# Tuning a minibinder against a thioredoxin domain-containing protein

The target is a thioredoxin domain-containing protein from an unclassified Candidatus Melainabacteria, possibly just one domain of it.

Target sequence: MLQEMRKDTIFKMKKLSLILLTLISFSLQTAKASDDSNPLFVTITMRECHSCQKLKPVIEELKNEYNDRVTFITLDVSSKASLEESQETAIDLGIENFFNENKKGLPAVGIVCPGGTKIENVFAGETEKEIYKEALNKLLLDTSKLCSL

Starting minibinder, 67 residues in three helices: VEAFERMLASNTEQGVIARRALARLRELLREYAAEGGSDRNSPIYQRIRRRIQRLRRIYQRYRRARA

Computed backbone of the complex, before any changes:
């Protein structure tokens, strides 16, 4: 049934390019196997923000330390184009409310539960590495309790 | 096609975003099929087109990050 429905949909969209049809077929087969188990560390930032620039090296240190346990995502709002792309990313991740509420109080950080959209922590203006490490370590230690997994 | 598949399997920023965007596209395709799947002026069809363009942009960022 699912494969027949995918093939039928592809036939009805035959005017789409070959690349689009390949993507549709592949996506229906693989999306399930690639579920995320890592929490997301989402940063809203802009170039003209002094505290955002102070936070940059801190995030690089955190990336090195948590690379395989945490996925780091940057929502840049420096330009109209980057803002629009960041809005689309927030929608794709299911965290649009977090983005809309925090995009003017930079830098903003949200720690998102694995495989979901629940924001376990929100930080505004924090540039101290240890505050983020404490939150990440607590979440990684108690994921099922804190994220209702 | 193989690089796109590698992105979708990756733990990269773009991989996570692309998987979420693709799940949304899959739901839109089901909705379009349920309404008959032939009206190219349909709002759902226009959303599908925008989602595909979005996936292309995510993929372009993935490739630049690996260059």
């Amino acid at each position: 049934m699912l494969q027949e429905m995918r093939k039928d949909t592809i036939f009805k969209m035959k005017k789409l390019s070959l690349i689009l049809l390949t993507l549709i077929s592949f996506s229906l087969q693989t999306a399930k196997a690639s579920d995320d188990s890592n929490p997301l560390f989402v940063t809203i930032t802009m170039r003209e923000c002094h505290s955002c620039q102070k936070l940059k090296p801190v995030i690089e240190e955190l990336k090195n330390e948590y690379n395989d346990r945490v996925t780091f995502i940057t929502l840049d709002v420096s330009s109209k184009a980057s803002l629009e792309e960041s809005q689309e990313t927030a929608i794709d991740l299911g965290i649009e409310n977090f983005f809309n509420e925090n995009k003017k109080g930079l830098p903003a950080v949200g720690i998102v539960c694995p495989g979901g959209t629940k924001i376990e922590n929100v930080f505004a203006g924090e540039t101290e590495k240890e505050i983020y490490k404490e939150a990440l370590n607590k979440l990684l230690l108690d994921t099922s309790k804190l994220c209702s997994l | 096609v193989e690089a796109f598949e590698r992105m979708l399997a990756s733990n990269t920023e773009q991989g996570v975003i692309a998987r979420r965007a693709l799940a949304r596209l899959r739901e839109l395709l089901r909705e379009y099929a349920a309404e008959g799947g032939s009206d190219r002026n349909s709002p759902i069809y226009q959303r599908i087109r925008r989602r595909i363009q979005r996936l292309r942009r995510i993929y372009q960022r993935y490739r630049r990050a690996r260059a």

The target offers a hydrophobic helix around L20, L23 and F26, strands bearing L40, T71 and I73, and an acidic helix displaying E85, E88 and D92. The binder starts with its second helix against the strands and its third-helix arginines facing the acids.

All structures and binding effects here come from structure prediction, not laboratory measurement. Each candidate is built on, and compared with, the best design so far: the template.

## E13→V

E13→V brings a predicted affinity gain. In the binder's second helix, E13 rests against target I73 and hydrogen-bonds to the T74 backbone, whereas valine only brushes F72 and I73. The binder shifts, adding packing between its I17 and target D92, and between its R51 and target I91, although binder R57 loses a salt bridge. The benefit may come from this reseating. Valine joins the template.

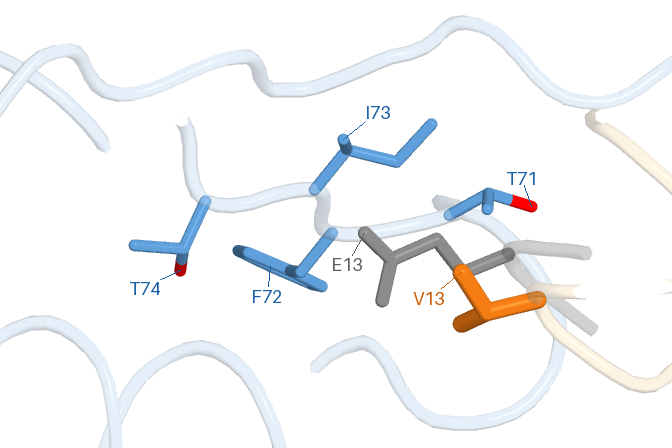
E13→V beside target T71, F72, I73 and T74, with the old side chain gray, the new one orange and target residues blue. Throughout, dashed lines are the polar contacts of just the one model drawn; the text follows the consensus of the predictions, so the two can differ.

## E5→N + R54→L

This candidate is predicted to bind far more weakly than the template. Binder position 5, in the first helix, hardly engages the target either way. Third-helix R54, however, forms salt bridges with target E85 and D92 and a hydrogen bond to T89, while leucine merely leans on D92. Losing those polar bonds is the likelier cause, though neither mutation is tested alone. Both are dropped.

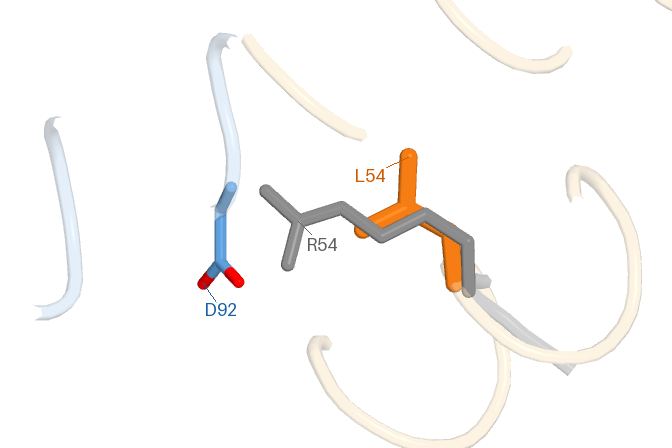
R54→L near target D92, with the old binder overlaid on the new pose.

## R54→H

With R54→H, the modelled binder grips the target better. Histidine replaces the salt bridges to target E85 and D92 with hydrogen bonds and nestles against E88 and T89. Binder R57 also recovers its salt bridge to target E85. A compact polar ring may satisfy these acids while leaving room for a neighbor. H54 is carried forward.

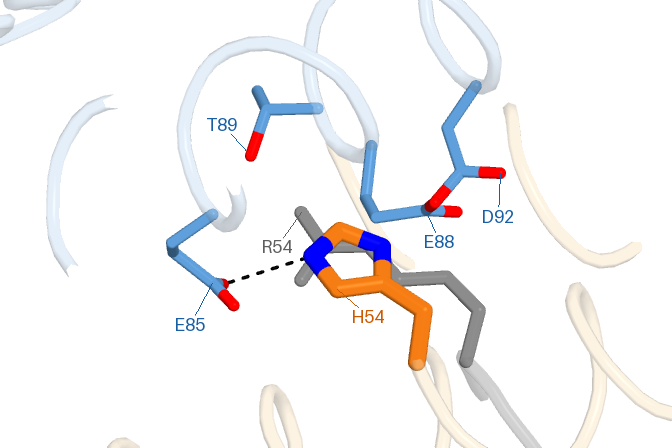
R54→H among target E85, E88, T89 and D92.

## V13→F + R56→D

Predicted affinity after V13→F + R56→D falls below the template's. Phenylalanine makes fuller contact with target I73, but binder position 56, in the third helix, loses its contact with target F11, and the pose moves. Either the added bulk or the charge reversal could be responsible. Neither is kept.

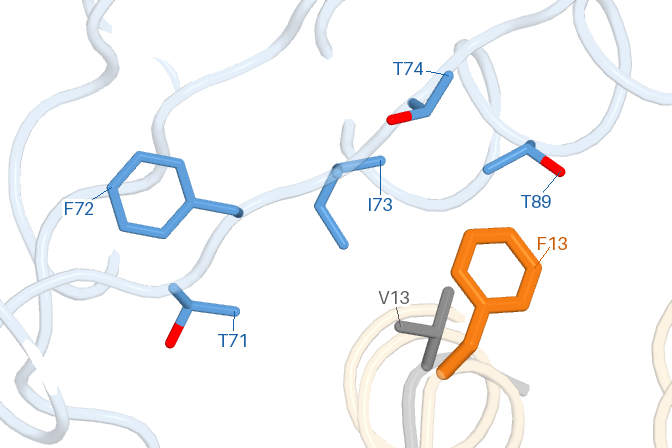
V13→F beside target T71, F72, I73, T74 and T89.

## R20→Y + A21→G

This second-helix pair registers as a computed gain in affinity. Binder R20 hydrogen-bonds to the backbone of target L93 and G116. Tyrosine instead fits against L40, L93, G115 and G116 and bonds to the G115 backbone, a plausible match for an aromatic ring with a polar tip.

Glycine retains little of alanine's contact with target D92. As the pose adjusts, binder F4 meets target I24, and binder L22 and L25 meet target L28. The mutations' contributions cannot be separated here, and both enter the template.

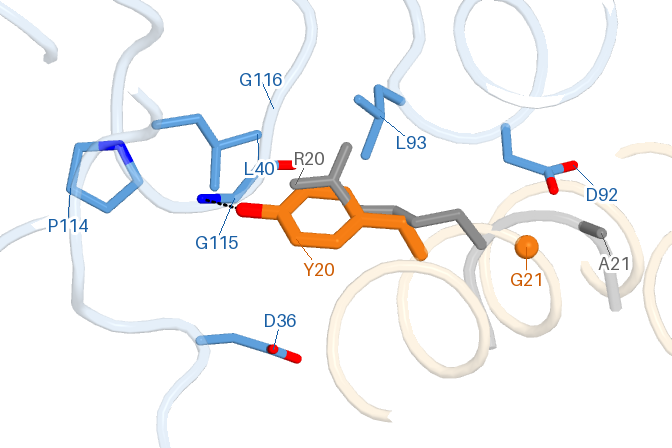
R20→Y + A21→G with target D36, L40, D92, L93 and P114 through G116.

## Y45→F

Carrying Y45→F, the binder roughly matches the template in predicted binding. Removing the hydroxyl lets this third-helix residue, previously without a stable partner, touch target M13. Meanwhile, binder R26 loses its hydrogen bond to the target's L28 backbone. The changes may offset each other, and tyrosine stays.

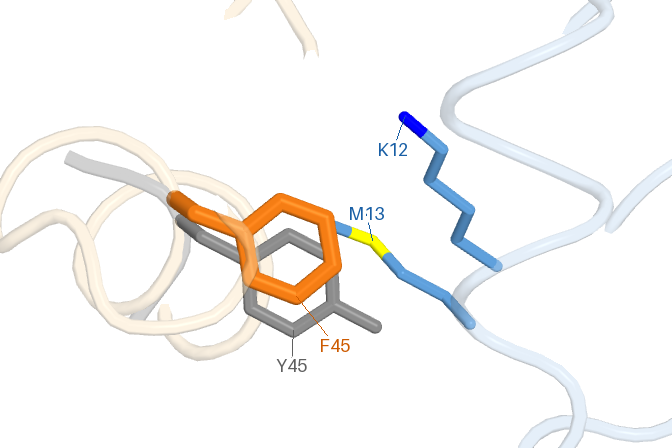
Y45→F near target K12 and M13.

## I52→Q

With I52→Q, the expected grip is far worse. Binder I52, in the third helix, sits against target L21 on the hydrophobic helix. Polar glutamine probably suits that surface poorly, but no reliable pose emerges to show its contacts. The template keeps isoleucine.

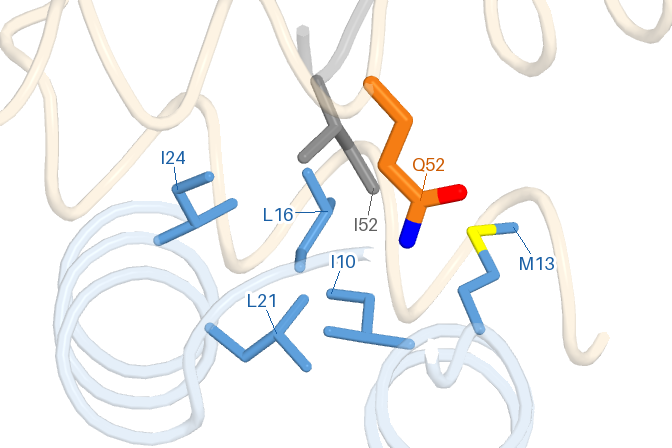
I52→Q overlaid on the template's pose, near target I10, M13, L16, L21 and I24.

## A23→R

Computed affinity after A23→R is about level with the template's. Alanine in the binder's second helix has no lasting contact, while arginine reaches the backbone of target G115. Binder I52 picks up target L20, but other contacts with target I24 and L28 disappear. The new hydrogen bond seems to buy nothing overall, so A23 remains.

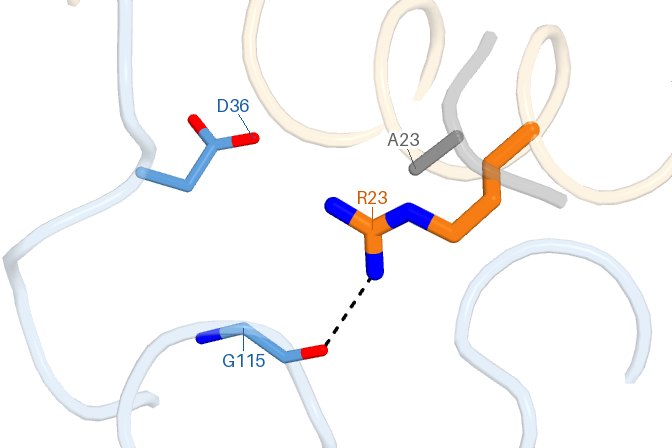
A23→R beside target D36 and G115.

## A23→R + I52→Q

The prediction for this combination is a large affinity loss. The binder cannot be placed with confidence, just as with I52→Q alone. Since A23→R alone is roughly neutral, losing isoleucine's packing against target L21 is the probable cause. The template is unchanged.

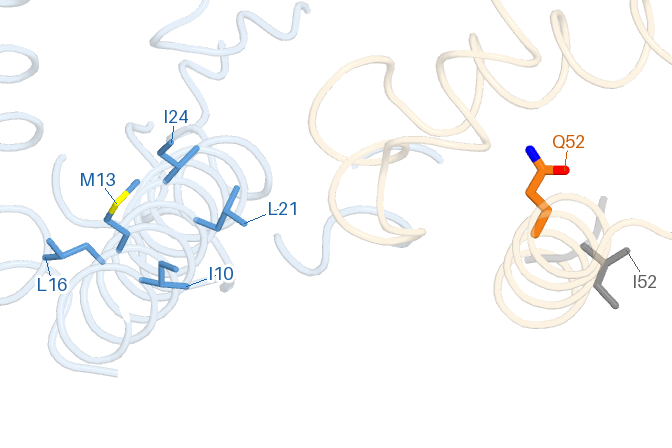
I52→Q with target I10, M13, L16, L21 and I24.

## R56→E

The R56→E candidate falls far short of the template in predicted binding. Binder R56 now lies against target L20, and glutamate yields no dependable pose. Arginine's long chain may supply useful packing, or negative charge may be unwelcome here. Both readings fit the earlier candidate containing R56→D. Arginine stays.

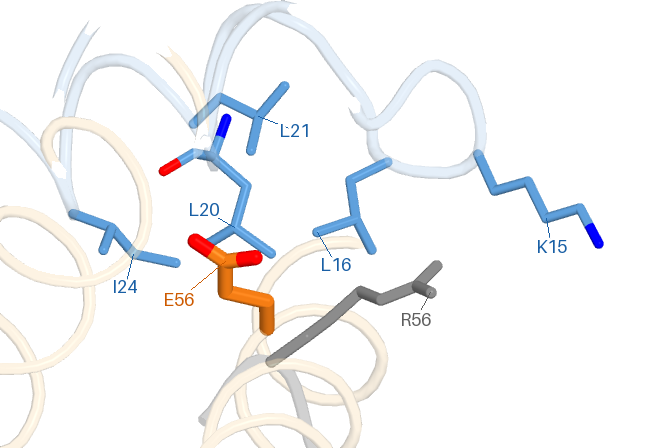
R56→E overlaid on the template's pose, near target K15, L16, L20, L21 and I24.

## G37→Y

With G37→Y, the binder is expected to hold on much less well. G37 sits in a binder loop with no persistent target contact, and the mutant's placement is uncertain, so contacts offer no explanation. Glycine may permit a turn that tyrosine strains. It is retained.

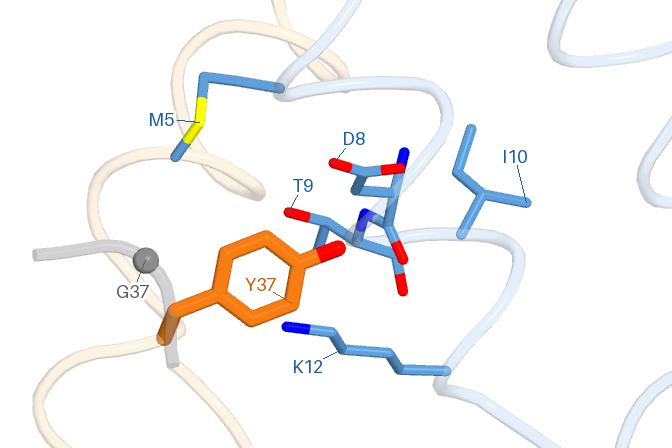
G37→Y overlaid on the template's pose, near target M5, D8, T9, I10 and K12.

## A33→M

Modelled affinity after A33→M stands far below the template's. Neither side chain at this second-helix position steadily touches the target, yet the binder adopts a different pose. The extra bulk might disturb how its own helices pack. The mutation is discarded.

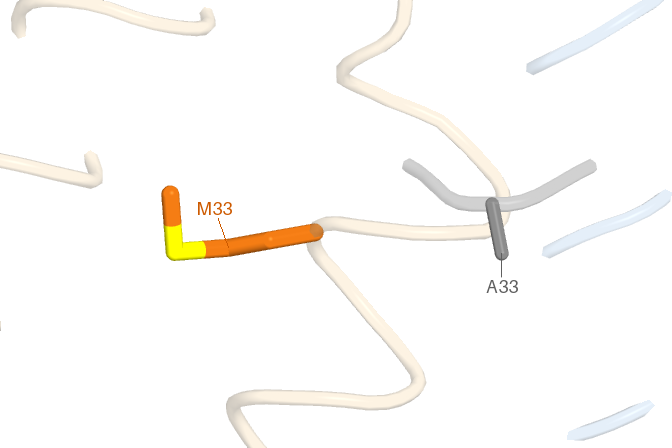
A33→M with the old binder overlaid on the new pose and no target residue close enough to draw.

## I52→R

I52→R brings a steep predicted loss of affinity. Arginine gives up the contact with target L21 and finds no stable replacement. The binder slides, also breaking the salt bridge from its R19 to target D36. Together with glutamine's result, this suggests position 52 needs a hydrophobic side chain. I52 stays.

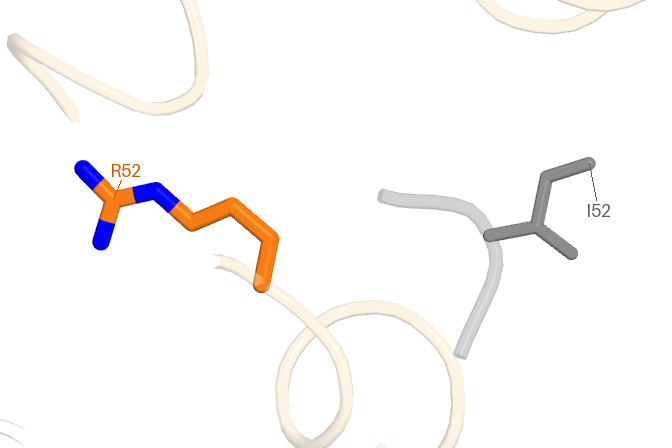
I52→R with the old binder overlaid on the new pose and no target residue within drawing range.

## N11→D

Carrying N11→D, the binder is predicted to underperform the template by a wide margin. This binder loop position has no consistent target partner before or after, but the pose shifts and contacts with target I24, L28 and D36 are lost. The effect seems indirect, perhaps through loop shape or charge. Asparagine is kept.

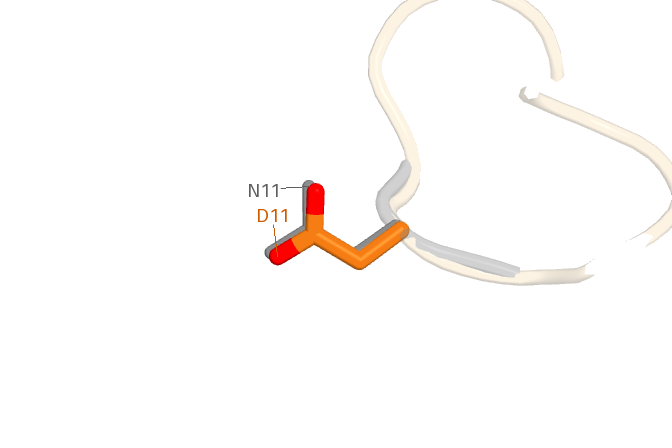
N11→D with the old binder overlaid on the new pose and no target residue near enough to show.

## V13→E + Y20→K

With V13→E + Y20→K, the computed grip weakens sharply. Glutamate regains its original contacts with target I73 and T74. Lysine keeps only target L93, abandoning tyrosine's hold on L40, G115 and G116. Both positions changed in earlier improvements, so either could contribute, and neither mutation is adopted.

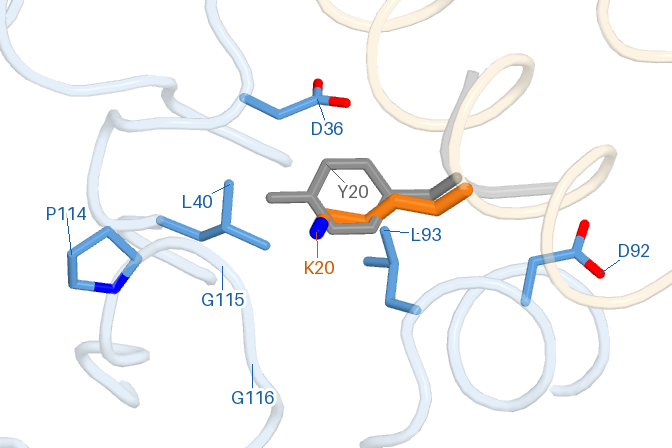
Y20→K with target D36, L40, D92, L93 and P114 through G116.

## R50→K

Predicted affinity after R50→K is essentially unchanged. Both residues just graze target E88 from the binder's third helix. Preserving the charge at this peripheral position appears to disturb little. The template keeps R50.

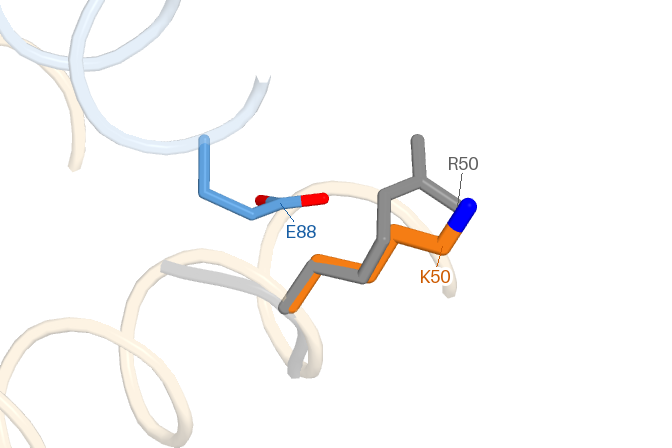
R50→K beside target E88.

## R50→K + R51→H

This pair registers as a large computed affinity loss. Binder R51 forms salt bridges with target E88 and D92 and rests on I91. Histidine manages only a hydrogen bond to D92, while binder K50 has no steady partner in the shifted pose. Because R50→K alone is tolerated, R51→H is the likely cause, perhaps lacking the necessary reach and charge. Both are dropped.

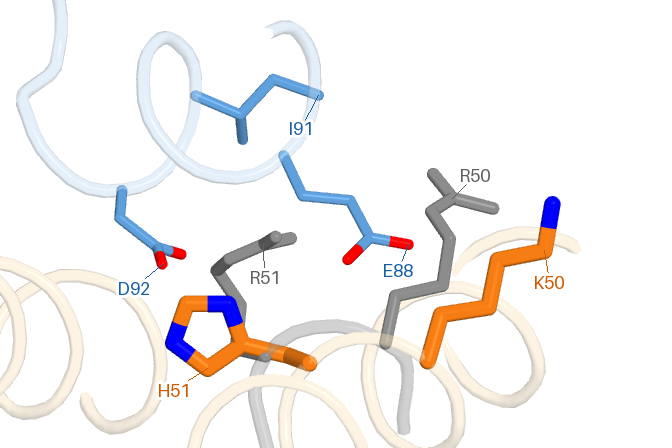
R50→K + R51→H near target E88, I91 and D92.

## E13→V + R20→Y + A21→G + R54→H

The best design carries these four mutations. It has a confidently modelled interface and is predicted to bind far better than the starting design.

Final sequence: VEAFERMLASNTVQGVIARYGLARLRELLREYAAEGGSDRNSPIYQRIRRRIQHLRRIYQRYRRARA

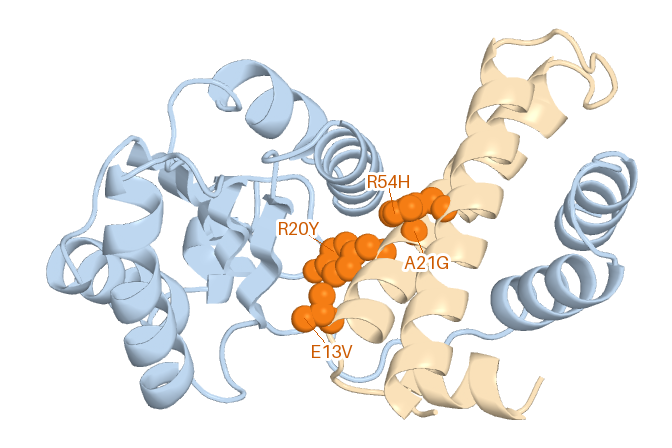
The final complex, with the target pale blue, the binder pale orange and the mutated side chains as orange spheres.

## What this target wants

At the target's acidic helix, the predictions favor arginine at binder position 51 and hydrogen-bonding histidine at 54, with R57 and R61 pairing with target E85. Near the strands and the target's G115 loop, they favor valine at binder position 13 and tyrosine at 20, the latter tested only alongside G21. Against the target's hydrophobic helix, they favor nonpolar I52 and long R56, accompanied by binder F4, L22 and L25.

They disfavor polar replacements at binder position 52, acids at 56, and probably histidine at 51 or leucine at 54. They also argue for leaving binder N11, A33 and G37 alone: none steadily touches the target, yet the mutation tried at each sharply lowers predicted binding.